Antibody Fv edits against a Lactobacillales helix-turn-helix regulator

The target is a helix-turn-helix transcriptional regulator from Lactobacillales, or possibly one domain of it.

Target sequence: MNKYRVAELRKKRGWTQEVLAEKANITVRTIQRIENGTDVSLDTLASISNALLVPVSELFERIDEEAKEVEIMDMSKTAYSTEI

Starting Fv: VH: EVQLQESGPSLVKPSQTLSLTCSVTGDSVSRDLWSWIRKFPGNKLEYMGYILDERSIYYHPSLKSRISITRDTSKNQYYLQLNSVTTEDTATYYCARGLLDYWGQGTSVTVSS VL: DIVLTQSPATLSVTPGDSVSLSCRASQSIVNKLHWYQQKSHESPRLLIKYATQSMSGIPSRFSGSGSGTDFTLSINSVETEDFGMYFCQQYLTDNFTFGGGTKLEIK

Folding the sequences together gives this model.
């Protein structure tokens, strides 16, 4: 059970992990970690959301929309009020 | 290459439902996120919501009680329904892809008796 | 909601002038900001994505800068075709918001 739905969204586009990593300008290892449920920084999620052309909220496994918003805002505060 | 085109009525009476269609060519509605935006007189833009798939739909909170966004992947189209319209819903309506990189031409809708 | 405040509301210039358009966010949006141009009777055109990256086909006189809360669209040596409305838009949260716009007009 993954925290993130990155694999689902990547596969919808027919992309390998390598293709997503290239489009997001991050390492394949980072994609592998995310798809295995490892927590990552908001900067990393932002890069992936830009590559997949979706809001960061859609990278999270389906939970309440308000809970997604709160988590994104909390991550924004932790990354010196930057984020996505 | 990607093209979006809005279609629907240009005049709707108050209390009725506004129904618009976005026809997409050069991309698949099933694979990307698709948005509706409107522009009021006076150049104010308002984001209305998106559909990514039937489980991933977002509606602007002020519209949530009366808006519906759906899609028909076999026709490569997606739709806007806005119930119980008032004159304040008079606007130009746009469909757009993803994080708004491609926009349709827009369709002007007037809500009037 | 994340409020985007654009200034000035109207900017009157002579072709050849260089100008800067401001967009300020009510809280940090990192680089999740787009700049659009909308000329009369046209749909919005994406000029700058991710605060600083020009879209393909956009003249080099357009550039974006900033991050966090303060963003700038710069136009070096304005041409007559550049007059129109300019909007910023944030997409950090699902409630995408637009600035009120800056009208670039001929002096």
């Amino acid at each position: 059970m993954n925290k993130y739905r990155v694999a689902e969204l990547r596969k919808k586009r027919g992309w390998t992990q390598e293709v997503l990593a290239e489009k997001a300008n991050i390492t394949v290892r980072t994609i592998q970690r995310i798809e295995n449920g490892t927590d990552v920084s908001l900067d990393t999620l932002a890069s992936i959301s830009n590559a997949l052309l979706v809001p960061v909220s859609e990278l999270f496994e389906r939970i309440d929309e308000e809970a997604k918003e709160v988590e994104i805002m909390d991550m924004s505060k932790t990354a010196y009020s930057t984020e996505i | 290459e990607v093209q979006l085109q809005e279609s629907g009525p240009s005049l709707v009476k108050p209390s009725q439902t506004l129904s618009l269609t976005c026809s997409v060519t050069g991309d698949s509605v099933s694979r990307d996120l698709w948005s509706w935006i409107r522009k009021f007189p006076g150049n104010k833009l308002e984001y209305m919501g998106y559909i990514l798939d039937e489980r991933s739909i977002y509606y602007h909170p002020s519209l949530k009680s009366r808006i519906s966004i759906t899609r028909d992947t076999s026709k490569n189209q997606y739709y806007l329904q806005l119930n119980s319209v008032t004159t304040e819903d008079t606007a130009t309506y746009y469909c757009a892809r993803g994080l708004l990189d491609y926009w349709g031409q827009g369709t002007s809708v007037t809500v009037s008796s | 909601d994340i409020v985007l405040t654009q200034s000035p509301a109207t900017l009157s210039v002579t072709p050849g002038d260089s100008v800067s358009l401001s967009c300020r966010a009510s809280q940090s949006i990192v680089n999740k900001l787009h700049w659009y141009q909308q000329k009369s009777h046209e749909s919005p055109r994406l000029l700058i994505k991710y605060a600083t990256q020009s879209m393909s086909g956009i003249p080099s006189r357009f550039s974006g800068s900033g991050s966090g809360t303060d963003f700038t669209l710069s136009i070096n040596s304005v041409e007559t075709e550049d007059f129109g409305m300019y909007f910023c838009q944030q997409y950090l949260t699902d409630n995408f918001t637009f600035g009120g716009g800056t009208k670039l007009e001929i002096k």

The site combines a charged patch (R5, E8, K12, R13), a helical face from L42 to N50, the L53–P55 loop, and a largely acidic stretch from V56 to E69 that leads on to I72–K77. Binder residues carry the prefix VH or VL, and target residues have none. Numbering runs sequentially along each chain and follows no antibody scheme.

All structures and binding outcomes here are model predictions, and none was measured. Each round is compared with the baseline, the best design up to that point.

Round 1. VH D32G removes a salt bridge to R13, and VH L99N replaces a leucine lying against L53, V54 and P55. The pair is computed to be unfavorable. No reliable pose emerges, so new contacts are unknown. Losing either the charge pair or the nonpolar cover on the loop could be responsible.

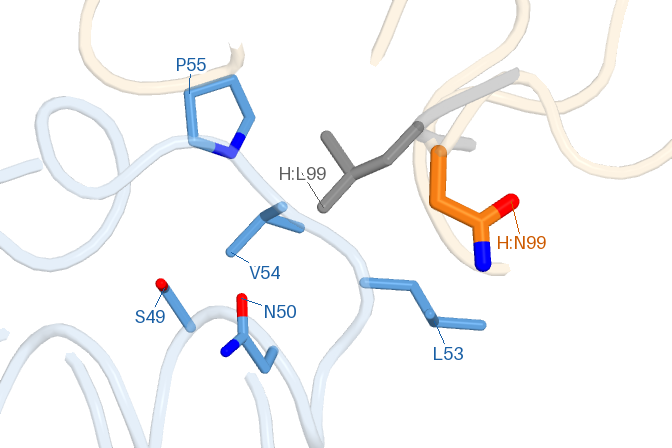
VH L99N overlaid on the baseline pose near L53, V54 and P55, with the old side chain gray, the new one orange and target residues blue. Dashes in these pictures mark polar contacts in a single prediction; the description keeps to bonds found in a majority of the models.

Round 2. VH R31P, VH Y50F and VL Y91H are made together. VH R31 grazes K12 and R13, VH Y50 rests on P55 and E58 and hydrogen-bonds to the latter, and VL Y91 brushes N50. By the model, this variant is much less likely to bind, and its placement is uncertain. Phenylalanine lacks the hydroxyl available to E58, but the other edits may also contribute.

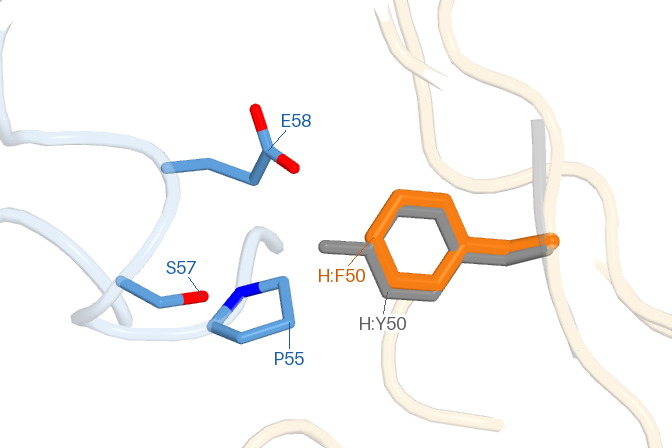
VH Y50F overlaid on the baseline pose beside P55, S57 and E58.

Round 3. VH D53F replaces an aspartate that forms salt bridges with R5 and K12 while sitting near the like charge of E8. A much weaker binder is expected. The model cannot place it with confidence, which suggests that the starting design relies on this charge pairing.

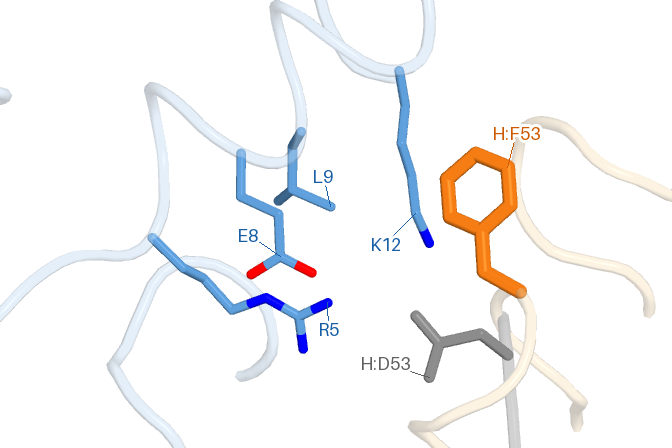
VH D53F overlaid on the baseline pose among R5, E8, L9 and K12.

Round 4. VH R55K is paired with VL D94L. The arginine forms a salt bridge with E8 and contacts R62, partly through a backbone hydrogen bond, though R5 and R62 share its charge. The aspartate hydrogen-bonds to S57 near E58 and E65. The result is computed to be strongly unfavorable, with no dependable pose. Lysine may substitute poorly for arginine, or leucine may not suit such polar surroundings.

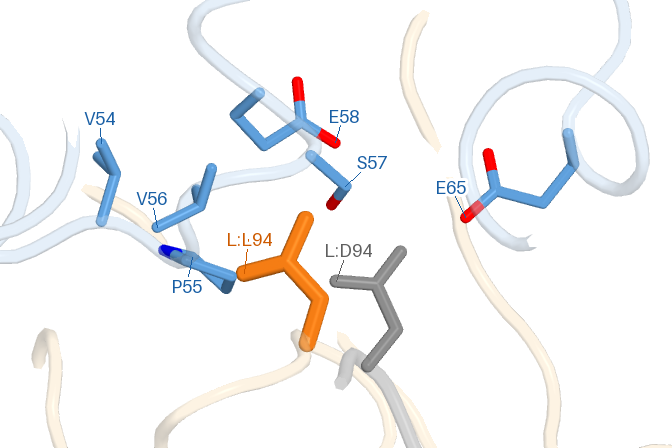
VL D94L overlaid on the baseline pose near S57, E58 and E65.

Round 5. VH Y50V, made alone, shrinks the tyrosine that covers P55 and hydrogen-bonds to E58. The model rates binding as far less likely and settles on no clear pose. Valine offers neither the ring nor the hydroxyl, and together with round 2 this points to a need for tyrosine.

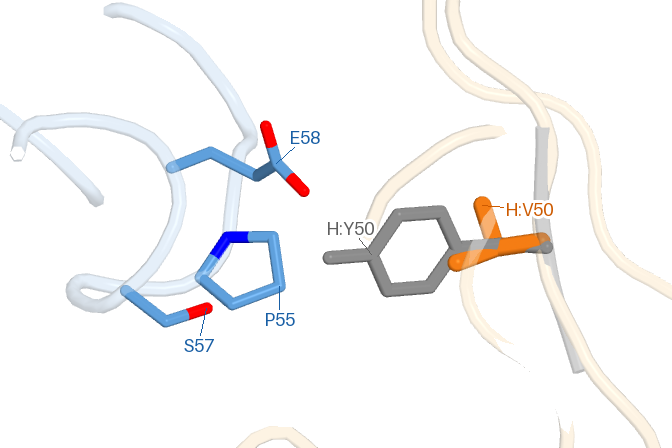
VH Y50V overlaid on the baseline pose beside P55, S57 and E58.

Round 6. VH Y58N changes a residue in glancing contact with E65, and VL I29K changes one with no persistent target contact. The variant is expected to be a weaker binder and lacks a trustworthy pose. The original contacts do not explain this, although a lysine at VL 29 might disturb the packing of its own loop.

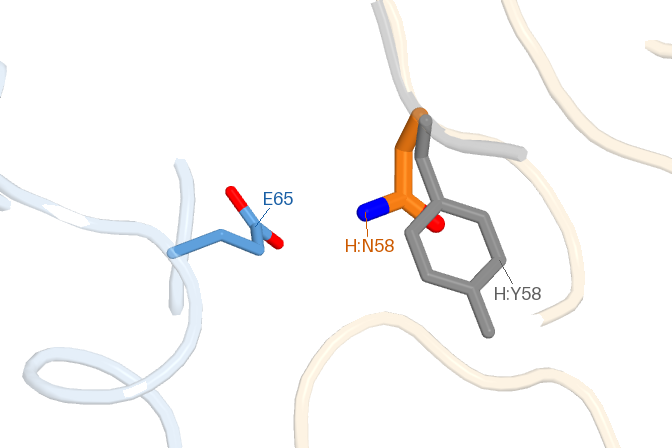
VH Y58N overlaid on the baseline pose next to E65.

Round 7. VH Y58F removes the hydroxyl from the tyrosine near E65. VL K32L replaces a lysine that lies on A46 and hydrogen-bonds to S49, N50 and the A46 backbone. The combination is computed to be highly favorable and becomes the baseline. VL L32 keeps only the A46 contact, while VH F58 has no lasting contact. Elsewhere, VH L99 leaves P55, and VL L92 gains packing and a backbone-to-backbone hydrogen bond with V56. Leucine may let the light chain sit better by avoiding the burial of a charge, but neither edit is tested alone.

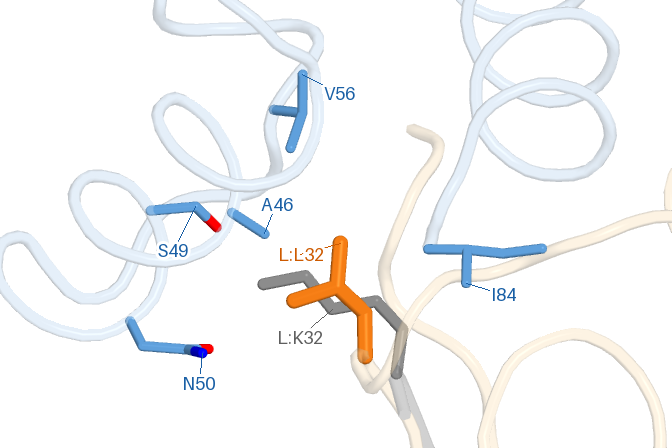
VL K32L with A46, S49, N50 and V56.

Round 8. VH R55K returns, this time with VL F96Y. In the current baseline, the arginine makes a backbone hydrogen bond with R62 and the phenylalanine rests on P55. The variant is less likely to bind, by the model. VH K55 merely leans on R62, VL Y96 stays on P55, and VL L92 loses its backbone bond to V56. The lost hydrogen bonds are a plausible cost, though which edit causes it is unresolved.

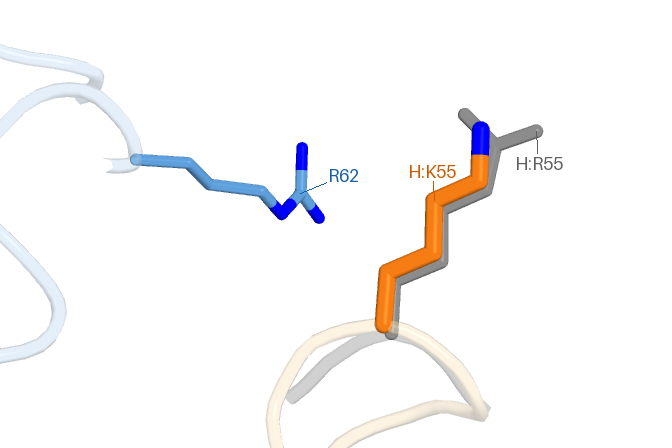
VH R55K beside R62.

Round 9. VL Q27E puts a charge on a residue lying against M73, and VL T93Y enlarges one that only skims P55, S57, E69 and M73. Weaker binding is expected. Both new side chains touch M73, while VL V30 gains contact with S76 and VL K49 with N50. However, VL I2 leaves M73, and the hydrogen bonds from VL Y91 to N50 and VL L92 to V56 disappear. The light chain appears to shift at the expense of these bonds.

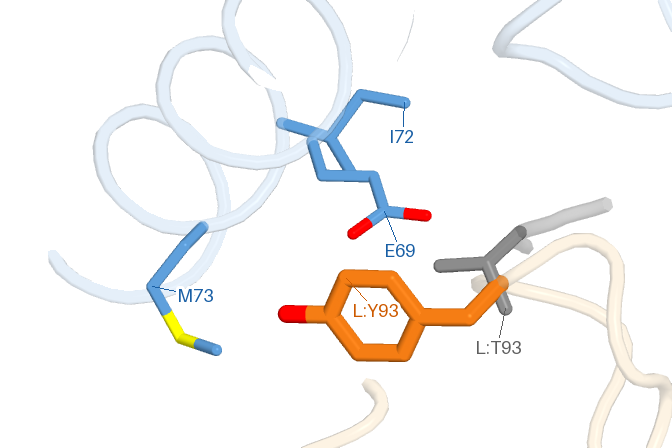
VL T93Y with E69, I72 and M73.

Round 10. VL D94S replaces the aspartate that hydrogen-bonds to S57 close to E58 and E65. The edit is computed to be favorable and is carried forward. Serine holds S57 through a backbone hydrogen bond, although VH L33 loses contact with V54. Relief of charge repulsion is the likely benefit. The leucine of round 4 also removed the charge, but it is bulkier and nonpolar, and it came with another edit.

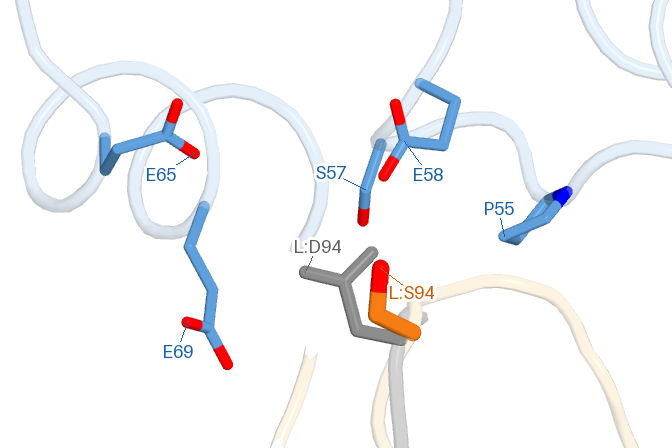
VL D94S near S57, E58, E65 and E69.

Round 11. VL Q27L replaces a glutamine that now lies on M73 and hydrogen-bonds to S76 and the M73 backbone. By the model, the variant is more likely to bind, and it becomes the baseline. Leucine gives up the hydrogen bonds but stays on M73, and VH F58 comes to rest against E65. A nonpolar partner probably suits the methionine, while exposed hydrogen bonds may add little over those made with water.

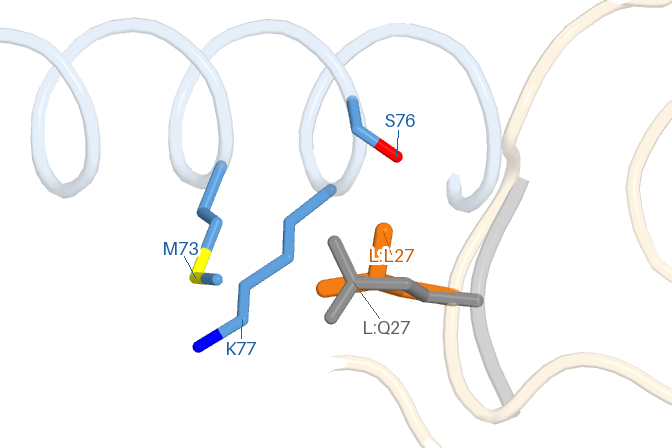
VL Q27L with M73, S76 and K77.

Round 12. VL Y50F removes the hydroxyl from a tyrosine that contacts N50 and hydrogen-bonds to its backbone. The edit is computed to be roughly neutral and is not retained. The ring remains against N50, so the hydrogen bond appears dispensable.

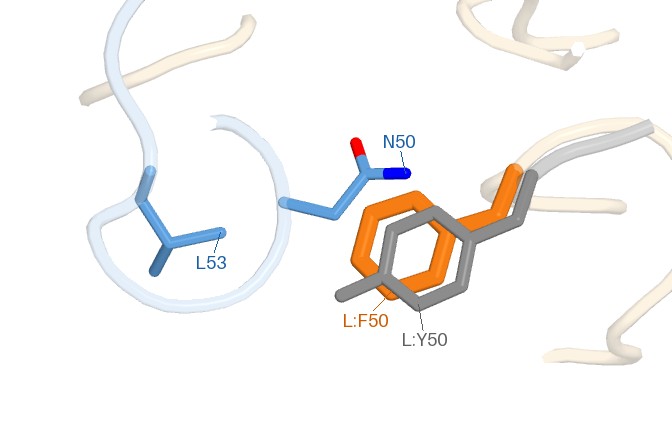
VL Y50F beside N50 and L53.

Round 13. VL L27F puts an aromatic ring in place of the leucine on M73. Expected binding is about the same, and the baseline keeps leucine. Phenylalanine reaches K77 as well as M73, suggesting that extra size adds little once the methionine is covered.

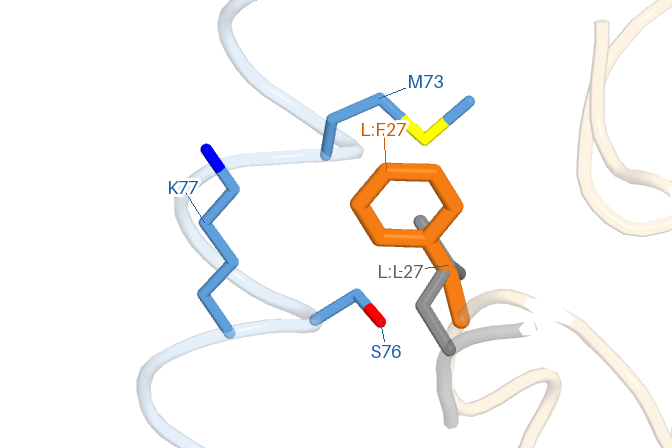
VL L27F with M73, S76 and K77.

Round 14. VL L32Y, VL Y91F and VL L92Y are combined. VL L32 sits on A46, VL Y91 hydrogen-bonds to N50, and VL L92 nestles against L42, V56 and I72 while pairing with the V56 backbone. The variant is expected to be a far weaker binder, and no firm pose is found. The larger rings may crowd spaces that fit leucine, and the missing hydroxyl at VL 91 could add to the cost.

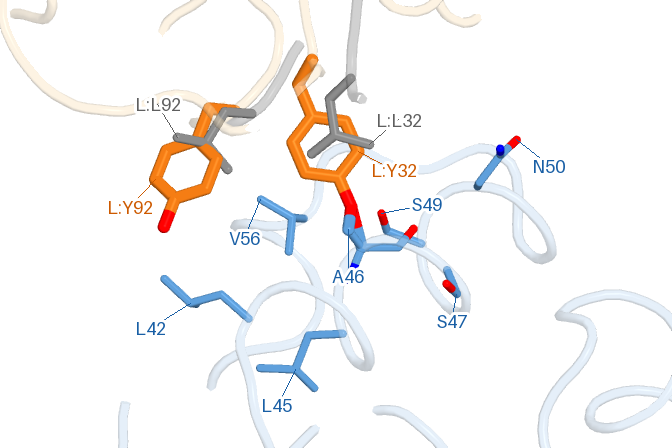
VL L92Y and VL L32Y near L42, A46, N50 and V56.

Round 15. VH D53F is tried again, with VL Y50V and VL F96M. The aspartate now pairs only with K12, the tyrosine contacts N50 and hydrogen-bonds to its backbone, and the phenylalanine lies on P55. The set is computed to be favorable, and all three edits enter the baseline. VH F53 lies against K12, VL V50 against N50 and VL M96 against P55, while VL I2 loses M73. The contrast with round 3 may mean that an improved light-chain interface makes the aspartate expendable. Alternatively, the accompanying edits may outweigh a cost of VH D53F.

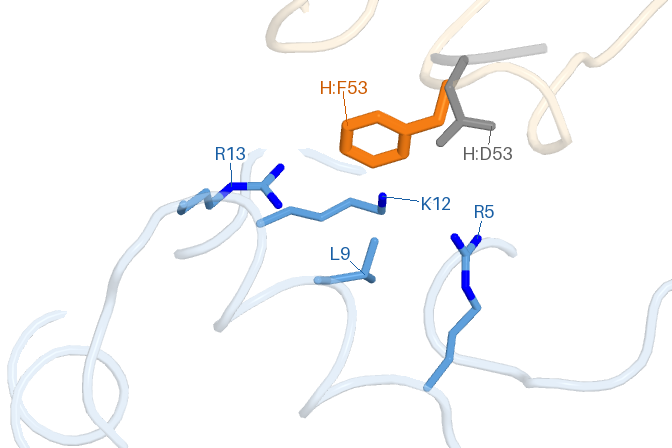
VH D53F with R5, L9, K12 and R13.

Round 16. VL S28N changes a residue that makes a backbone hydrogen bond with S76, and VL Y91F removes the hydroxyl near N50, its hydrogen-bond partner. The model makes this variant less likely to bind. VL N28 keeps its bond and adds packing on S76, and VH D32 regains a salt bridge to R13. VL F91, however, only grazes S49, P55 and V56. The lost bond to N50 is the likelier cause, although VL 91 is never edited alone.

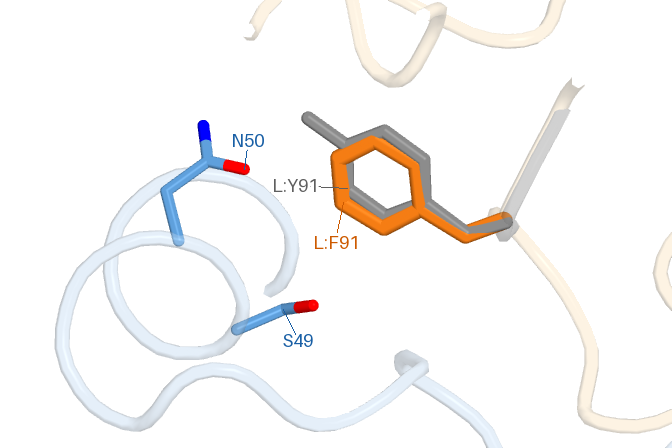
VL Y91F beside S49 and N50.

The best design overall comes from round 15. It carries VH D53F and Y58F, with VL Q27L, K32L, Y50V, D94S and F96M. Its interface is confidently predicted, and it is expected to be a much stronger binder than the starting Fv.

Final Fv: VH: EVQLQESGPSLVKPSQTLSLTCSVTGDSVSRDLWSWIRKFPGNKLEYMGYILFERSIFYHPSLKSRISITRDTSKNQYYLQLNSVTTEDTATYYCARGLLDYWGQGTSVTVSS VL: DIVLTQSPATLSVTPGDSVSLSCRASLSIVNLLHWYQQKSHESPRLLIKVATQSMSGIPSRFSGSGSGTDFTLSINSVETEDFGMYFCQQYLTSNMTFGGGTKLEIK

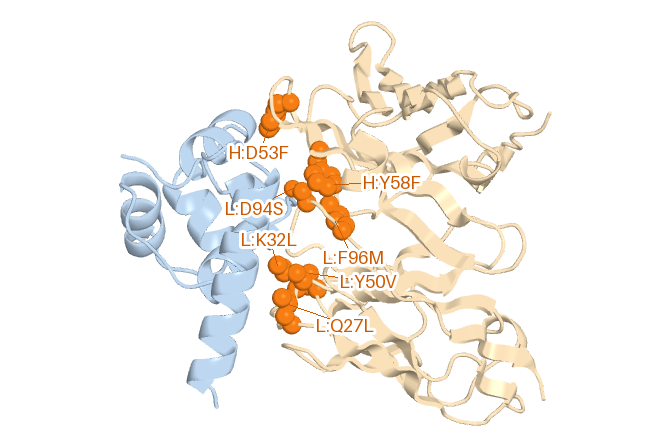
The final complex, with the target pale blue, the binder pale orange and side chains that differ from the start as orange spheres.

The predictions favor a largely nonpolar light-chain surface held by selected hydrogen bonds. The preferred arrangement has leucine at VL 32 against A46, leucine at VL 92 against L42, V56 and I72 with backbone pairing to V56, and leucine or phenylalanine at VL 27 on M73. Tyrosine at VL 91 bonds to N50, and a small, neutral serine at VL 94 suits S57 and its acidic neighbors.

On the heavy chain, the model favors tyrosine at VH 50 for P55 and E58. The best design also keeps VH L99 on the L53–V54 loop, VH S56 bonded to R5 and E58, and VH R55 paired with E8 and E61. Support for VH F53, VH F58, VL V50 and VL M96 comes only from combined edits.

The clearest things to avoid are negative charge at VL 94, a small side chain at VH 50, and removing VH D53 from the starting design with no other change. Combined edits also caution against tyrosines at VL 32 and 92, lysine at VH 55, and replacing VL Y91.